Engineer: The target is a wheat protein containing a plant O-methyltransferase dimerisation domain: MAAKSSQTMTIPTDAELIQAQADLWRHCLSYLTPMALRCAIQLGIPTTIHRLSGAASLSDLVTALSLPPSKASFLRCLLRLLSTTGVLASNEAGIYRLVPLSYLLVDGILVDGDASQAALVLCLTSWYHMEAAMGLAD

The starting design is a 63-residue minibinder: MFIFIFIFLFVYFQFNKFTSYYNNVKKKEKKKGKKSISKETSKTFRLVKDQYDFFRAIFKSFL

In silico complex, binder last:
């Protein structure tokens, strides 16, 4: 007989705790997805991959973007995150490729007669809106 | 500045603890010949790893 529902949770298993910890990290770090997208646009990554016939390695991009060697490790982390979040496709050989999402961000490409969506992304990821969000609990 | 470095080091140590716990659970279940870590958990961990690596790269570029 279930006379009352419990208001306390049973102690989670290790499997439940590791999923919960992973989800907590994901939630806390998910702001980096739009920041990476903004950075990709500012560096011209979608346009550059398009210029390279739609596919590029890390070294291709370091060269094409004229980045100093000290920035290569940053670019690697950026491209990895863009790939894992579905902004770029990648393969095990380290080749990054445009997908429909990143194609929208290519300068000079008209989609249904409209300019690329890069400006919209820059507005949505602007510092002013992020600063306002930091004050929500005030 | 010192607060920025403290935050980075605290997050670094917390992430290392999380990774160690994840690997210990994964290792324990592999030793039993069973897959205890769901595909969803593995996918989430992989995303979080890439997020954290980018977090670190940002900190290094700021310094």
């Amino acid at each position: 007989m279930a006379a009352k529902s419990s208001q306390t949770m049973t102690i989670p298993t290790d499997a439940e705790l590791i999923q919960a910890q992973a989800d907590l990290w994901r939630h806390c770090l998910s702001y980096l997805t739009p920041m990476a997208l903004r950075c990709a646009i500012q560096l011209g990554i979608p346009t550059t991959i398009h210029r390279l016939s739609g596919a590029a390695s890390l070294s291709d991009l370091v060269t094409a973007l004229s980045l100093p060697p000290s920035k290569a490790s940053f670019l690697r982390c950026l491209l990895r995150l863009l790939s894992t979040t579905g902004v770029l496709a990648s393969n095990e050989a380290g080749i990054y490729r445009l997908v429909p999402l990143s194609y929208l961000l290519v300068d000079g490409i008209l989609v249904d007669g409209d300019a690329s969506q890069a400006a919209l992304v820059l507005c949505l990821t602007s510092w002013y809106h992020m600063e306002a969000a930091m004050g929500l609990a005030d | 500045m010192f607060i920025f470095i403290f935050i980075f080091l605290f997050v670094y140590f917390q992430f290392n603890k999380f990774t160690s716990y994840y690997n210990n659970v994964k290792k324990k279940e592999k030793k039993k010949g069973k897959k205890s870590i769901s595909k969803e958990t593995s996918k989430t961990f992989r995303l979080v790893k890439d997020q954290y690596d980018f977090f670190r790269a940002i900190f290094k570029s700021f310094l």

Where do they meet?

Analyst: On a helical, largely hydrophobic site. Binder helix 1 lies along target D14, I18 and W25, while helix 2 runs past target Q19 and L29 towards F74 and R80. All structures and outcomes here are computed rather than measured, with binding changes reflecting how a prediction model rates each variant's interface.

Engineer: What comes of Q14H, F18Y and I37V in the first round?

Analyst: They are predicted to be harmless, and the start remains the incumbent, our best design so far. In helix 1, histidine keeps glutamine's contact with target W25. Tyrosine also stays against that ring and adds hydrogen bonds to the target backbone at I18 and A22. The loop valine sits closer against target I18, without net benefit.

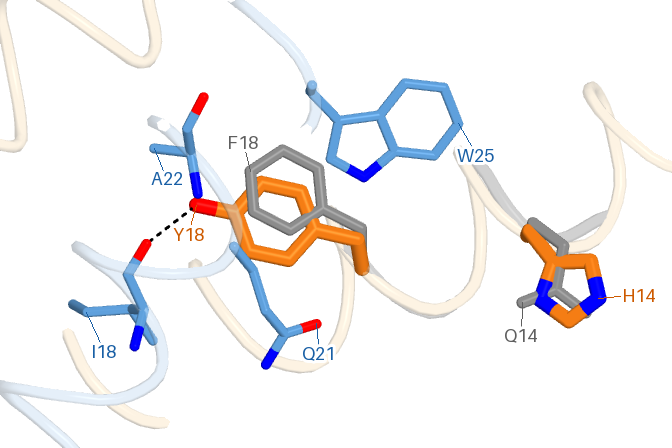
Binder swaps F18Y and Q14H beside target I18, Q21, A22 and W25, with old side chains gray, new ones orange and target residues blue. Dashes in these pictures mark polar contacts in a single prediction; the description keeps to bonds found in a majority of the models.

Engineer: What about Y21F with L47V?

Analyst: The modelled interface holds steady, so neither is kept. Removing the hydroxyl at binder 21 ends a hydrogen bond to target D14, though the ring stays in place. In helix 2, the shorter valine reaches target T84 but not R26, and binder Q51 gains a hydrogen bond to target S30.

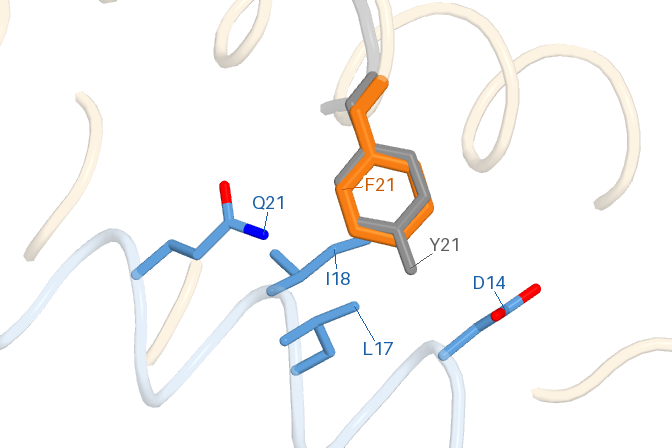
Binder Y21F beside target D14, L17, I18 and Q21.

Engineer: And Q14K with K39E?

Analyst: This pair is predicted to be harmless, leaving the incumbent in place. Lysine's long carbon chain can lie against target W25 as glutamine does. Binder 39, in helix 2, has no lasting target contact with either charge.

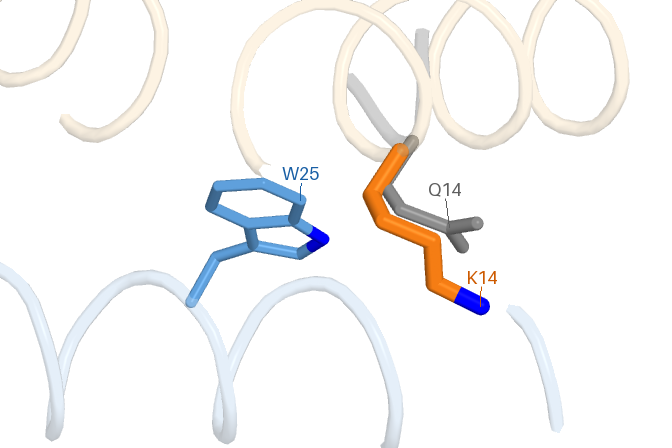
Binder Q14K next to target W25.

Engineer: How do Q14K, V48L and I58H fare?

Analyst: The modelled interface deteriorates sharply. Lysine still meets target W25 and was tolerated before, which points to the helix 2 swaps. Leucine at 48 keeps target W25 but trades R26 for L29, while position 58 goes from grazing target L32 to grazing F74. Binder F18 and Y21 lose contacts too, so the extra bulk at 48 may displace helix 1.

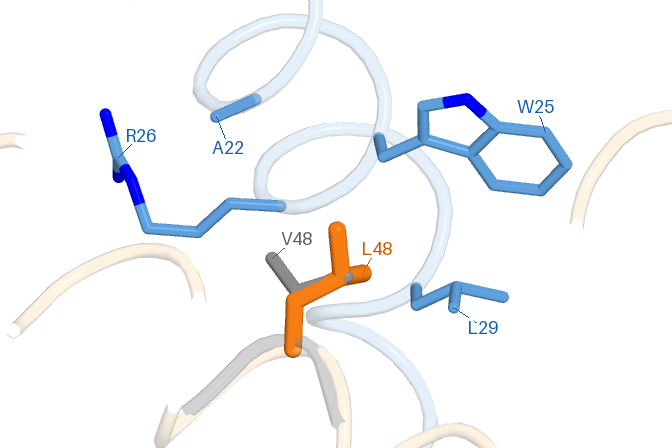
Binder V48L among target A22, W25, R26 and L29.

Engineer: What do Y22F and D50G do?

Analyst: They are predicted to be harmful. Either ring at binder 22 touches target I18. Glycine at 50, however, gives up aspartate's salt bridge to target R80 and hydrogen bond to T84, and it tends to loosen helices, making it the likelier cause. Binder Y21 also loses its hydrogen bond, while binder Q51 gains one to target T33.

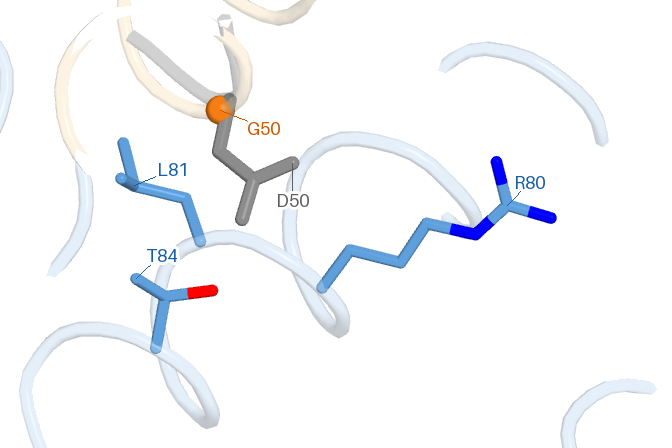
Binder D50G facing target R80, L81 and T84.

Engineer: And F15Y with F55L?

Analyst: The modelled interface is essentially unchanged, and the incumbent stays. Tyrosine preserves the aromatic contact with target W25. In helix 2, phenylalanine only brushes target L29, Y31 and L32, whereas leucine settles against L32, to no overall advantage.

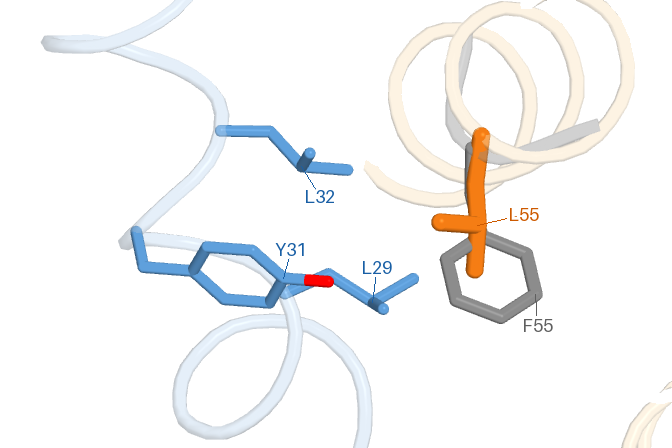
Binder F55L near target L29, Y31 and L32.

Engineer: What happens with F15H, V48F and F54L?

Analyst: This round is predicted to be very harmful. The binder cannot be placed reliably, so the new contacts are unknown. In the incumbent, F15 and V48 touch target W25, and F54 fills a hydrophobic pocket including target L32, F74 and L81. Added polarity at 15, crowding at 48 or an underfilled pocket could each contribute.

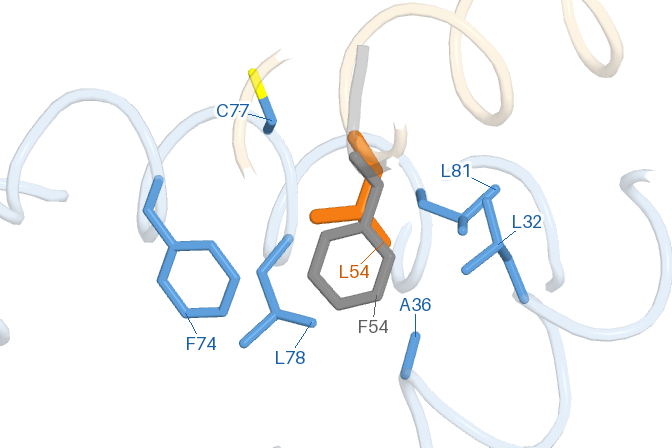
Binder F54L with target L32, A36, F74, C77, L78 and L81.

Engineer: How about V25L with S61M?

Analyst: The modelled interface improves, and both swaps enter the incumbent. In helix 1, leucine keeps valine's contact with target D14 and also reaches I18. Near the end of helix 2, methionine rests on target F74, where serine has no stable contact. Both plausibly bury more hydrophobic surface, though their shares cannot be separated.

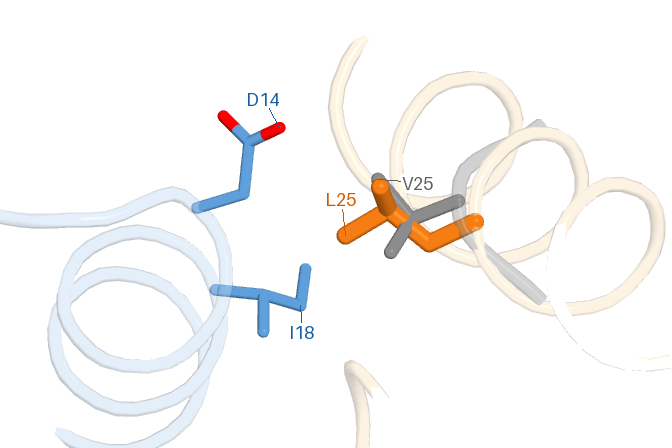
Binder V25L beside target D14 and I18.

Engineer: What comes of S36I, Y52F and F62Q?

Analyst: Together they are predicted to be helpful, and all are carried forward. In the loop, serine only skims target A15 and I18, whereas isoleucine lies against D14 and A15. In helix 2, the ring at 52 goes from grazing target L29 to nestling against W25 and L29, nonpolar neighbours that may prefer it without a hydroxyl. Binder 62 still has no lasting contact, and binder K28 gains a salt bridge to target D14.

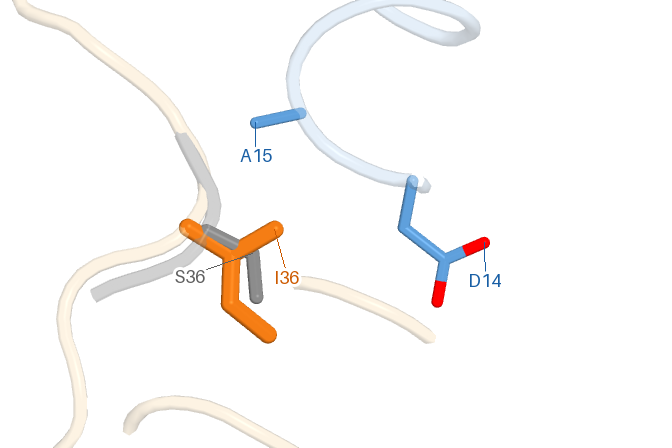
Binder S36I beside target D14 and A15.

Engineer: And I36Q with M61Y?

Analyst: Against the new incumbent, the modelled interface deteriorates. Polar glutamine only brushes the target D14 and A15 patch that isoleucine covers, and tyrosine meets target K71 instead of F74. Either loss of nonpolar packing could be responsible.

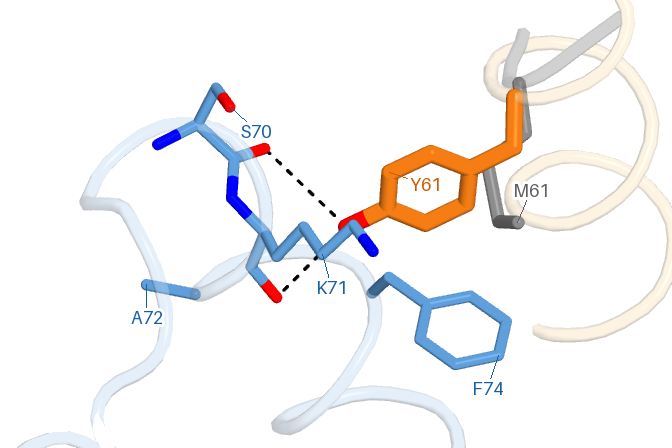
Binder M61Y near target S70, K71, A72 and F74.

Engineer: What do Q14K and Q51N do?

Analyst: The pair is predicted to be harmful. Lysine again keeps target W25, and its earlier tolerance casts suspicion on Q51N in helix 2. Yet the shorter asparagine retains target L29 and adds L81. Binder T41 slips off target Q19 while other contacts form, so the contacts offer no clear explanation.

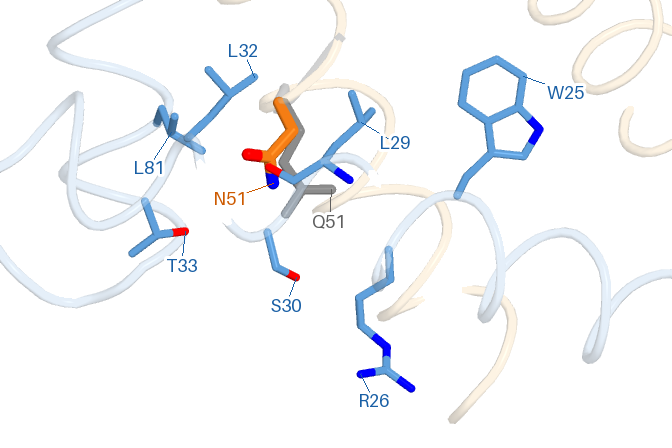
Binder Q51N amid target residues including L29, S30, T33 and L81.

Engineer: How do F18Y and Y21R fare?

Analyst: The modelled interface deteriorates. Tyrosine at 18, tolerated earlier, keeps phenylalanine's partners. Arginine at 21 touches only target Q21, giving up L17, I18 and the hydrogen bond to D14. Its charge may suit that partly hydrophobic stretch poorly.

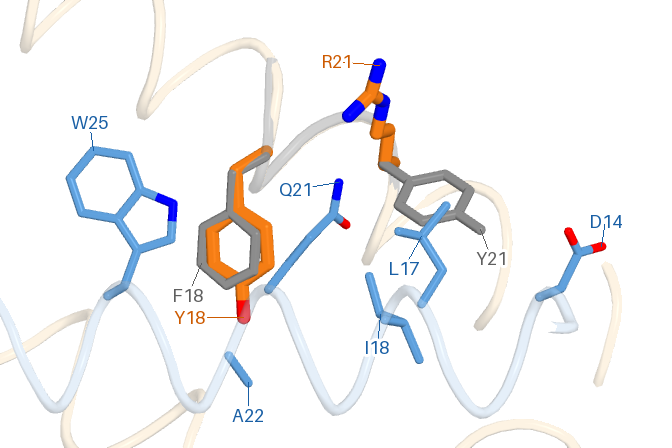
Binder F18Y and Y21R along target D14, L17, I18, Q21, A22 and W25.

Engineer: What about F55Y with M61L?

Analyst: These are predicted to be harmless, and the incumbent stands. Tyrosine leaves target L29 and merely skims Y31 and L32. Leucine takes over methionine's contact with target F74, suggesting that another aliphatic side chain serves there.

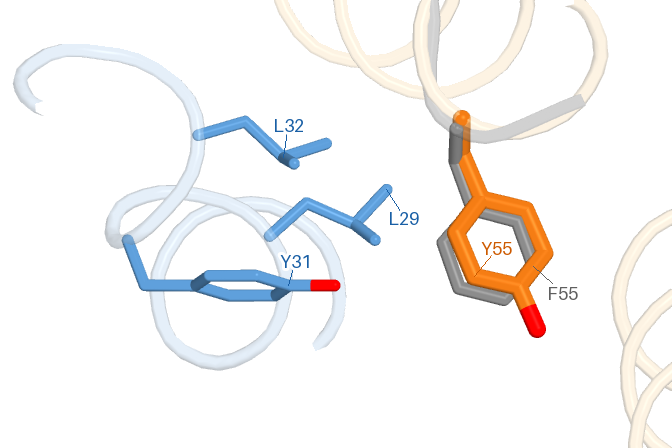
Binder F55Y near target L29, Y31 and L32.

Engineer: And T41Q, D50Q and F55V?

Analyst: With these helix 2 swaps, the modelled interface deteriorates greatly. Glutamine at 41 keeps target Q19 but exchanges I18 for a hydrogen bond to the A15 backbone. Glutamine at 50 still bonds to target T84 but, being neutral, loses the R80 salt bridge. Valine hardly reaches target L29, and binder Y21 loses contacts too. The missing charge echoes D50G, although neither round isolates it.

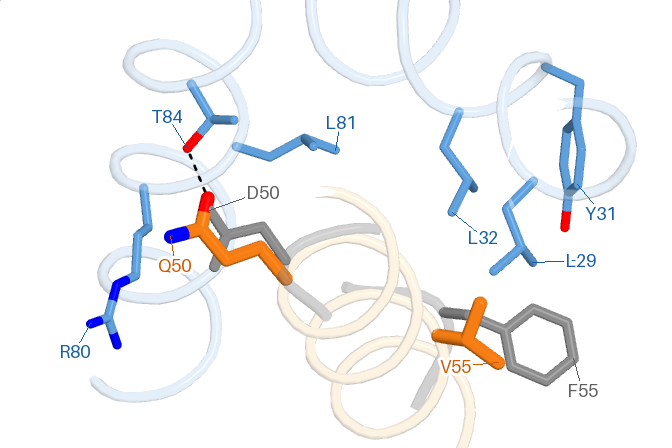
Binder D50Q and F55V with target L29, Y31, L32, R80, L81 and T84.

Engineer: What happens with Y21G and K60L?

Analyst: They are predicted to be harmless, though not adopted. Glycine sheds nearly all of tyrosine's contacts, and binder 60, in helix 2, has no stable partner either way. Binder I36 and F52 lose some packing, while binder Q51 bonds to target S30. The contacts do not explain this tolerance, but it suggests that the Y21R round suffers from something beyond the missing ring.

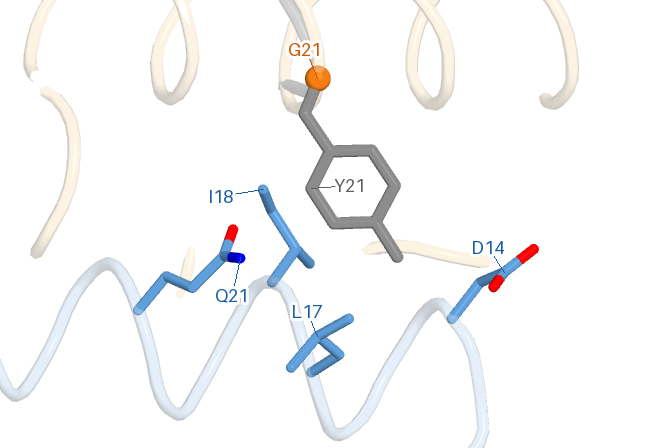
Binder Y21G beside target D14, L17, I18 and Q21.

Engineer: How about L25Y with F52Y?

Analyst: This round is predicted to be harmful. Tyrosine at 25 adds target A15 to leucine's partners, but binder F18 and Y21 lose contacts, perhaps through crowding. Restoring the hydroxyl at 52 comes with losing target W25 and most of the grip on L29. New hydrogen bonds from binder T41 and T44 to target Q19 evidently do not compensate.

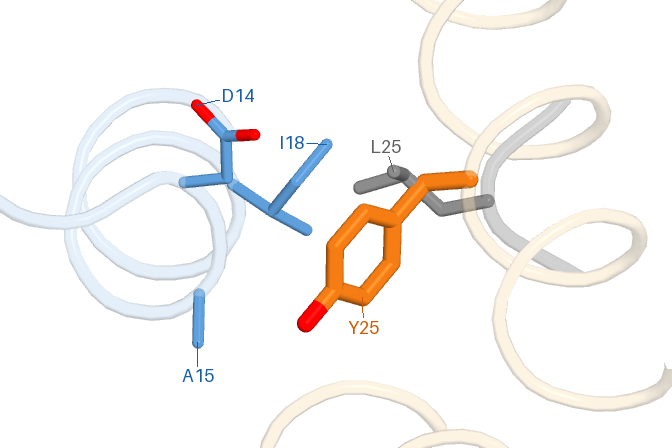
Binder L25Y beside target D14, A15 and I18.

Engineer: Which design is best overall?

Analyst: The incumbent carrying V25L, S36I, Y52F, S61M and F62Q. Its interface is confidently modelled and greatly improved over the start: MFIFIFIFLFVYFQFNKFTSYYNNLKKKEKKKGKKIISKETSKTFRLVKDQFDFFRAIFKMQL

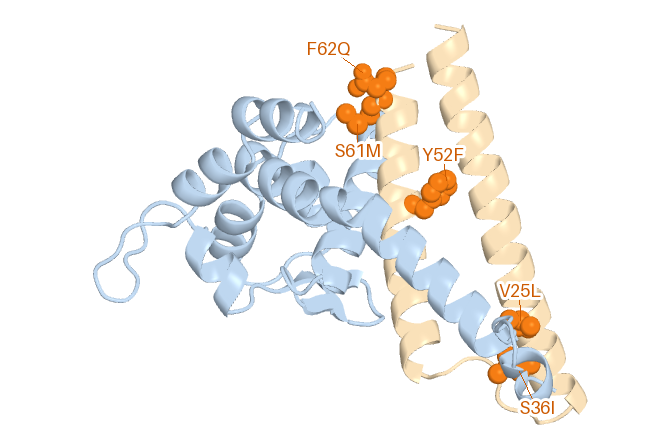
The final complex, with the target pale blue, the binder pale orange and side chains changed from the start as orange spheres.

Engineer: So what does this target want from a binder?

Analyst: The predictions favor a hydrophobic core, with aromatics at binder 15 and 18 and compact V48 around target W25, and binder F54 in the pocket by target L81. They also favor negatively charged binder D50 opposite target R80. The gains come with further nonpolar packing: binder L25 and I36 near target D14, A15 and I18, binder F52 against target W25 and L29, and methionine or leucine at binder 61 on target F74.

Binder positions 14, 21 and 55 appear more forgiving. The predictions lean against extra bulk at 48, losing the charge at 50, shortening 51, arginine at 21, glutamine at 36, and tyrosine at 25, 52 or 61. Because every round combines swaps, each preference remains an inference.